The starting design was a 117-residue nanobody set against a DUF5655 domain-containing protein from Eubacteriales.

Target sequence: MLIENENDFRNRLIELNRKKNSIEMVIGTNLTIIFSKVIFKKNSDIEDYLNKVFETNYLPYVMKSRSLIGARLTRTIYNYDKESLNIMLKRLFDYFDFNQENKGQPEISKEKPSISKWIQGIKNGQ

Starting nanobody: QVQLQESGGGLVQPGGSLRLSCAASGFTFSTYIMRWYRQAPGEEREFVAFISSNDGSTNYADSVKGRFTISRDNGKNTLYLQMNSLKPEDTAVYFCVAMDGDGRNSWGQGTQVTVSS

Backbone model:
Amino acid sequence: MLIENENDFRNRLIELNRKKNSIEMVIGTNLTIIFSKVIFKKNSDIEDYLNKVFETNYLPYVMKSRSLIGARLTRTIYNYDKESLNIMLKRLFDYFDFNQENKGQPEISKEKPSISKWIQGIKNGQ
Amino acid sequence: QVQLQESGGGLVQPGGSLRLSCAASGFTFSTYIMRWYRQAPGEEREFVAFISSNDGSTNYADSVKGRFTISRDNGKNTLYLQMNSLKPEDTAVYFCVAMDGDGRNSWGQGTQVTVSS
Repeated sequence: MLIENENDFRNRLIELNRKKNSIEMVIGTNLTIIFSKVIFKKNSDIEDYLNKVFETNYLPYVMKSRSLIGARLTRTIYNYDKESLNIMLKRLFDYFDFNQENKGQPEISKEKPSISKWIQGIKNGQ
Repeated sequence: QVQLQESGGGLVQPGGSLRLSCAASGFTFSTYIMRWYRQAPGEEREFVAFISSNDGSTNYADSVKGRFTISRDNGKNTLYLQMNSLKPEDTAVYFCVAMDGDGRNSWGQGTQVTVSS
């Protein structure tokens, strides 16, 4: 399912948190994030996410294509051991300001951040 | 070519300490995630410790947490594992592992640690 709005994104993160020991869920969720122009307007916006969460350093030709980014990230995720991947998942949730403490119950009604605020916070390196 | 050379292994009594080193060359050490793995005879390789390239954050297997400390010196291109309160269960070949920004691993040849009375 594509991410079309803030509720879609939040629901995907809730499901990822519930199934985070499934490598297929981790890969699939990251692919939907990478292909979402709601989350990342430009390919350059994706680079900061990839570096901070997965410590990647993909070559420029890869960064010009979301399809190539997706393929490389899939390989990157597949080659992490379980313990390292758990670190990356914590970074992912922190990157999007997602509250992991409320397992099994979404805190959508209590959270202030919108998807625009998350994206704006990512870009505020100005 | 990525080159990793472990050293510092040996025979030690239970409760003792060892410090492993991994000298790295042939790549930009500071940009690589570094890890330690170990392998006991007849067993699969087991994760031991992780250190981030970005912020130096660390993570440990539950079996070594509080006893082992991973560290890196980017100026000397060297990874360390300080092993305290060693137990017979820590007996294994210890491997230095470097992960590049593409998620590909390069492995050292390993150093033997034997904990026995």

Residues are numbered sequentially along each chain, not by an antibody scheme. All structures were predicted, and every verdict on binding came from assessing those models rather than from experiment.

The nanobody lay across a patch of helices and loops. Its CDR2 hydrogen-bonded to target Glu55 and Arg91 and laid Phe50 on target Ile87 and its neighbors. In CDR1, Ile33 rested against target Glu55 and Tyr80, while Arg35 joined framework Tyr37 in holding target Asp81. CDR3 contributed backbone hydrogen bonds and salt bridges from Asp102 to target Arg72 and Arg75. This was the first working design, and each mutant was made from, and compared with, the working design of the moment.

## Mutant 1: G103N

G103N made the modelled interface deteriorate sharply. Gly103 in CDR3 had formed a backbone hydrogen bond to target Asn79, but with asparagine there was no reliable placement of the nanobody. Glycine allows tight approaches and unusual backbone angles, either of which this loop may have needed.

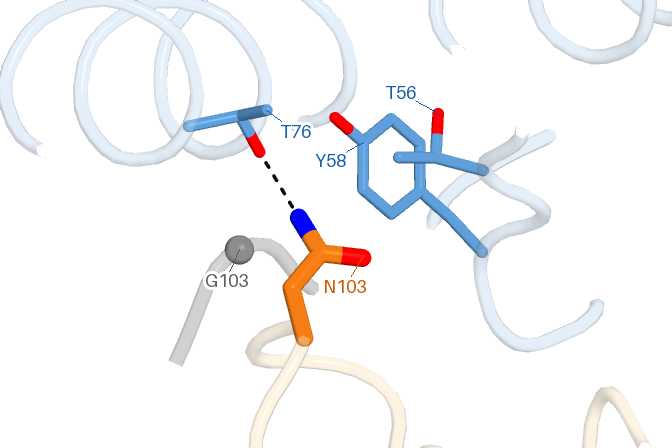
G103N is shown near target Thr56, Tyr58 and Thr76, with the old side chain in gray, the new in orange and target residues in blue. In every panel, a dashed line is a polar contact in that particular model; some don't hold up in repeat predictions, and the text doesn't count them.

## Mutant 2: I33L/N54Y

The I33L/N54Y mutant was predicted to bind far worse. Binder Ile33 had packed against target Glu55 and Tyr80, and Asn54 in CDR2 had touched Glu55 and hydrogen-bonded to the backbone of target Asn51. Leucine branches differently from isoleucine, and tyrosine adds a bulky ring. The pose became too uncertain to read, and either swap could have been responsible.

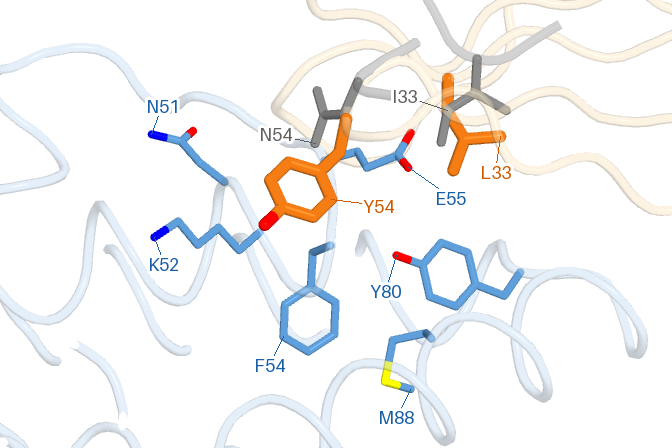
I33L/N54Y is shown with target Asn51, Lys52, Glu55 and Tyr80.

## Mutant 3: S52Y/M99L

With S52Y/M99L, the nanobody was less likely to bind, by the model. The small hydroxyl group of binder Ser52 had linked target Glu55 and Arg91, an arrangement that tyrosine would struggle to copy. Met99 in CDR3 had leaned on target Tyr80. No dependable pose emerged, and the effects of the two swaps could not be separated.

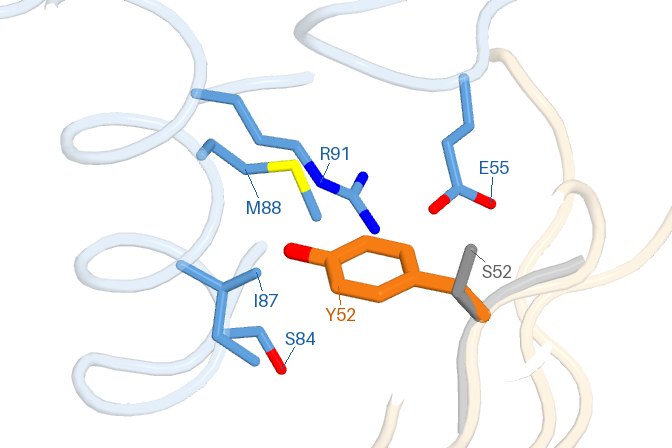
S52Y is overlaid on the earlier pose, near target Glu55, Ile87 and Arg91.

## Mutant 4: I33N/F50I

I33N/F50I was computed to be unfavorable. Binder Phe50 had covered target Ser84, Ile87 and Met88, and isoleucine offered less surface for that job. Asparagine meanwhile put a polar group where binder Ile33 had met target Tyr80. Weaker nonpolar packing is a plausible cause, though the model could not settle on a pose.

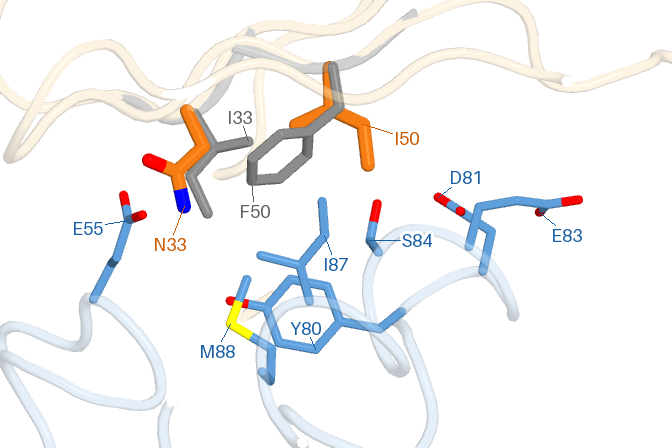
I33N/F50I is laid onto the earlier pose, among target Glu55, Tyr80, Ser84, Ile87 and Met88.

## Mutant 5: S52N/D102Q

Predicted binding became much worse with S52N/D102Q. Glutamine lacked the charge that had paired binder Asp102 with target Arg72 and Arg75. Asparagine needed more room than binder Ser52 between target Glu55 and Arg91. Either change might have disrupted a polar network, but the new contacts could not be determined.

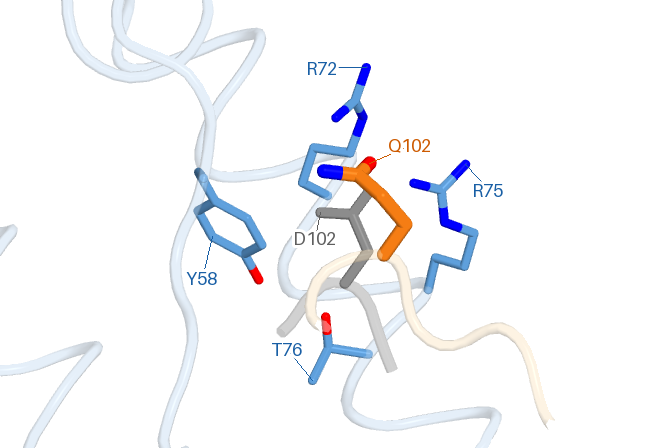
D102Q is superimposed on the earlier pose beside target Arg72, Arg75 and Thr76.

## Mutant 6: G101R

The modelled interface deteriorated with G101R. Gly101 in CDR3 had paired backbone to backbone with target Asn57. Arginine still bonded to that backbone, and its own main chain reached target Thr76. However, binder Phe50 lost target Met88, and binder Ser52 lost its bond to target Arg91. Accommodating so large a residue may have disturbed the fit of CDR2.

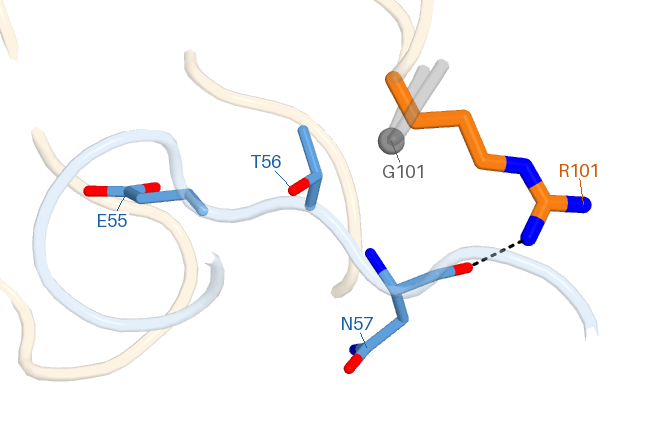
G101R appears beside target Glu55, Thr56 and Asn57.

## Mutant 7: I33T

I33T left the nanobody far less likely to bind, by the model, and without a trustworthy pose. Threonine branches like isoleucine but is smaller and polar. Because this swap came alone, it suggested that binder position 33 needed a longer, nonpolar side chain against target Glu55 and Tyr80.

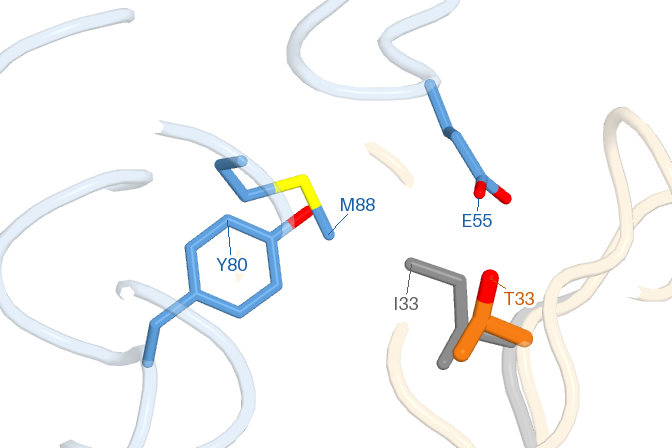
I33T is placed on the earlier pose with target Glu55, Tyr80 and Met88.

## Mutant 8: R35P/F50Q

R35P/F50Q was computed to be strongly unfavorable. Proline could not replace the salt bridge from binder Arg35 to target Asp81, and might also have distorted the strand. Glutamine took away the binder's aromatic contact with target Ile87 and Met88. With two changes and no clear pose, neither could be singled out.

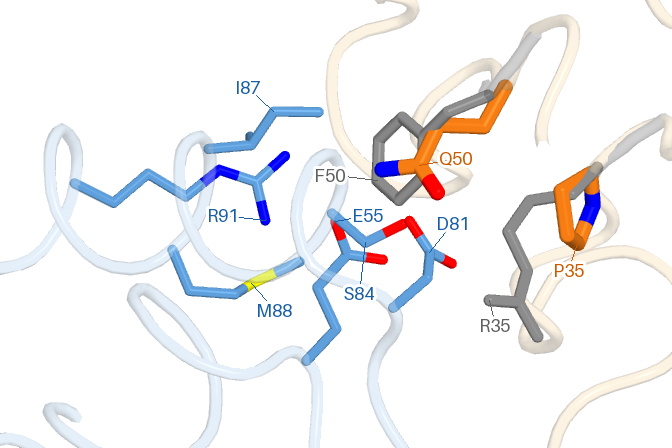
R35P/F50Q is overlaid on the earlier pose, facing target Asp81, Ser84, Ile87 and Met88.

## Mutant 9: I33M/S53A

The modelled interface improved with I33M/S53A, which became the working design. Binder Met33 packed on target Glu55 and Tyr80 as isoleucine had, perhaps fitting better through its flexible, unbranched chain. Ala53 in CDR2 gave up a side-chain hydrogen bond to Glu55 but kept the backbone one, and binder Phe50 lost touch with target Met88. These contacts did not explain the gain, and neither swap could claim it alone.

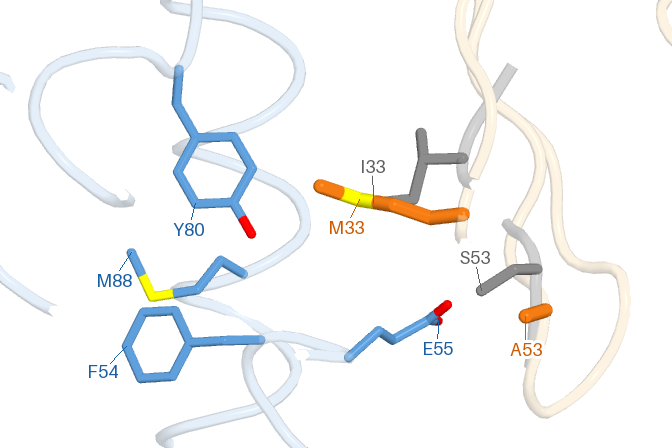
I33M/S53A is shown with target Phe54, Glu55, Tyr80 and Met88.

## Mutant 10: R104I

R104I left predicted binding about the same and was not kept. Arg104 in CDR3 had packed against target Arg75 despite their like charges, whereas isoleucine only grazed target Asn79. CDR3 traded some backbone hydrogen bonds, and binder Tyr37 and Phe47 lost packing on target Asp81. Any relief from repulsion may have been offset by the lost packing.

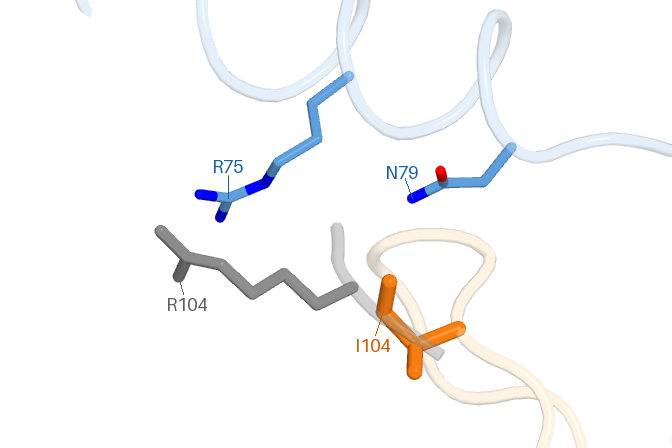
R104I is drawn next to target Arg75 and Asn79.

## Mutant 11: R35I

R35I was computed to be roughly neutral, so the working design stayed. The salt bridge from binder Arg35 to target Asp81 disappeared, and the nanobody adopted a different pose, with isoleucine just brushing target Leu31. The tie therefore did not show that Arg35 was dispensable in the original pose.

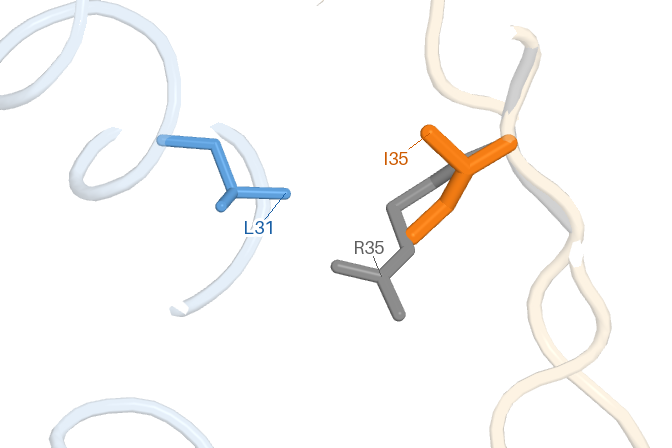
R35I is shown near target Leu31, with the old binder laid onto the new pose.

## Mutant 12: N54R

The N54R mutant was predicted to bind better and became the working design. Binder Asn54 had bonded to the backbone of target Asn51 and touched target Glu55. Arginine instead packed against target Lys52, while binder Tyr37 gained a bond to the backbone of target Asp81. The new charge lay close to target Arg91, so electrostatics offered no simple explanation. The packing of a long, flexible chain and the added framework bond may have outweighed the repulsion.

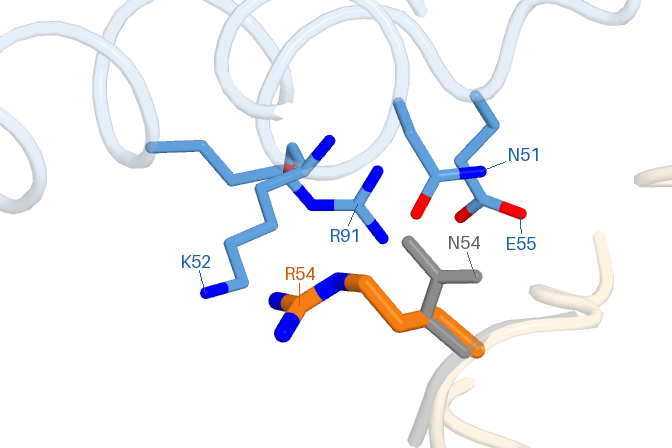
N54R is shown among target Asn51, Lys52, Glu55 and Arg91.

## Mutant 13: N59V

With N59V, the modelled interface deteriorated markedly. Valine at this CDR2 position packed on target Ile87, just as asparagine had. A few contacts appeared elsewhere, including a bond from binder Arg35 to target Ser84. But binder Thr31 and Tyr32, which in the working design held target Asn57, both let go. The cost seemed to arise in CDR1, away from the swap.

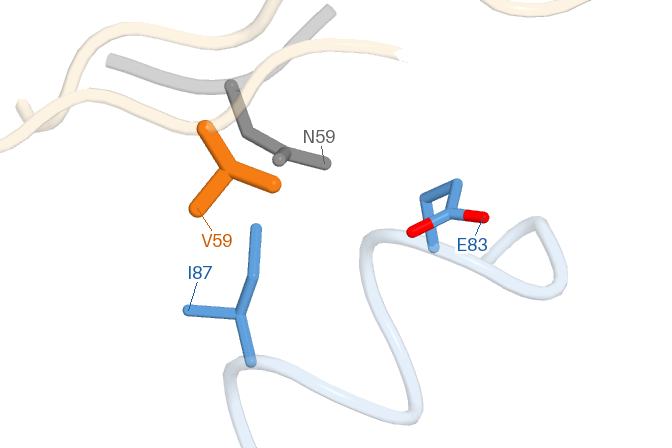
N59V is drawn with target Glu83 and Ile87.

## Mutant 14: S52P

S52P was computed to be highly unfavorable. Lacking a hydroxyl, proline lost binder Ser52's hydrogen bonds to target Glu55 and Arg91 and only skimmed them. The pose shifted: binder Met33 left target Tyr80, and CDR1 lost contacts with target Asn57. New bonds from binder Arg35 and the CDR3 backbone evidently did not compensate, suggesting that serine helped hold the whole pose.

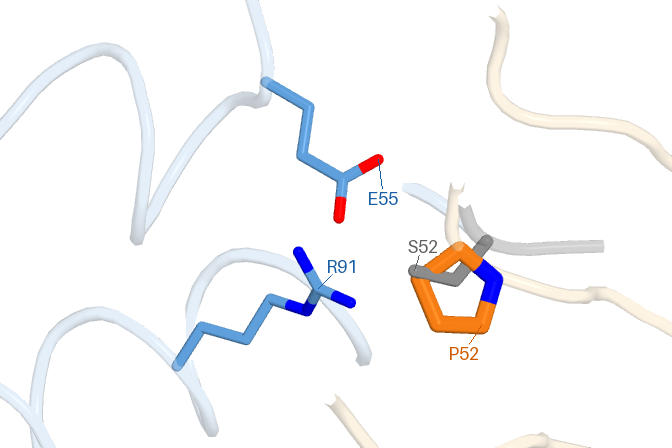
S52P is shown with target Glu55 and Arg91.

## Mutant 15: Y32R/N59V

The nanobody was less likely to bind, by the model, after Y32R/N59V. Binder Tyr32 had rested on target Asn57, but arginine found no lasting partner, while binder Val59 again touched target Ile87. Binder Thr31 lost a bond to Asn57, and binder Tyr37 lost its bond to the backbone of target Asp81. Since N59V had fared badly alone, the decline could not be pinned on Y32R.

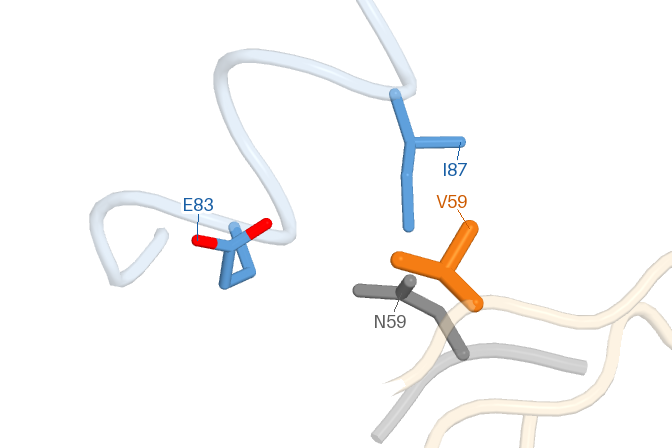
N59V is seen beside target Glu83 and Ile87.

## Mutant 16: G101S/R104D

G101S/R104D made no appreciable difference to predicted binding and was not adopted. Binder Asp104 replaced a like-charge contact with a salt bridge to target Arg75, and also bonded to target Asn79. Binder Ser101 merely packed on target Leu59, which had been glycine's backbone partner in the working design. Bonds from binder Asp102 to target Tyr61 and from binder Tyr37 to the backbone of target Asp81 also went. The gains and losses may have cancelled.

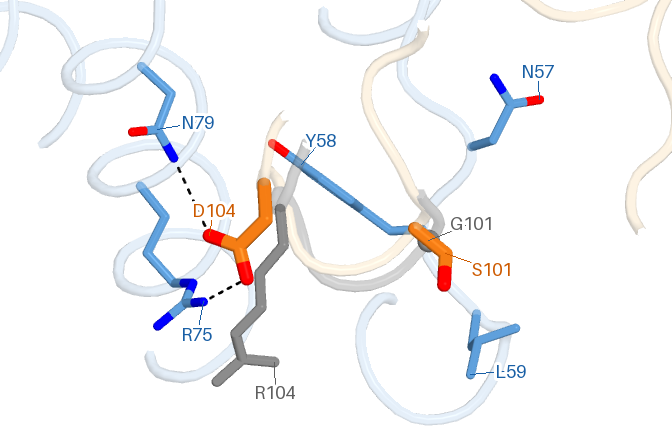
G101S/R104D is shown with target Asn57, Leu59, Arg75 and Asn79.

## The final design

The best design carried I33M/S53A/N54R. It had a confidently modelled interface and was predicted to bind far better than the start.

Final nanobody: QVQLQESGGGLVQPGGSLRLSCAASGFTFSTYMMRWYRQAPGEEREFVAFISARDGSTNYADSVKGRFTISRDNGKNTLYLQMNSLKPEDTAVYFCVAMDGDGRNSWGQGTQVTVSS

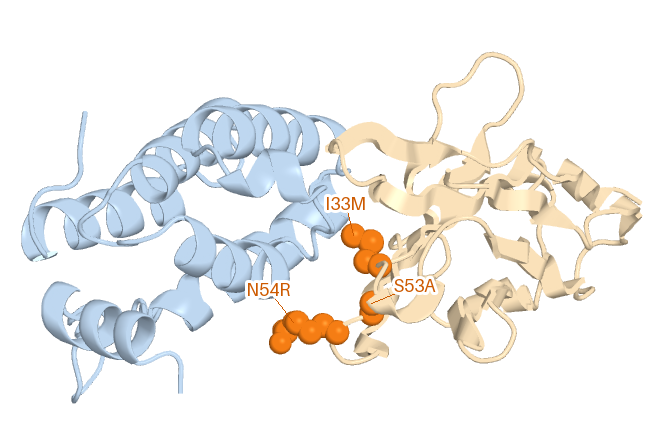
The final complex is shown with the target in pale blue, the binder in pale orange and the side chains that differ from the start as orange spheres.

Against this target, the predictions favor a long nonpolar side chain at binder position 33, facing target Glu55 and Tyr80, and a small serine at 52, linking Glu55 to target Arg91. Alanine sufficed at binder position 53 alongside Met33, and arginine was preferred to asparagine at 54. The target's Asn57 was held by binder Thr31 and Tyr32, and its Asp81 by binder Arg35, Tyr37 and Phe47.

The models also support keeping the binder's aromatic Phe50 against target Ile87 and its acidic Asp102 near target Arg72, although both were changed only in double mutants. In CDR3, they favor glycine at 103 and a small residue at 101, while 104 tolerated basic, nonpolar or acidic side chains. The clearest things to avoid on the binder were threonine at 33, proline at 52, valine at 59, arginine at 101 and asparagine at 103, each computed to be unfavorable on its own.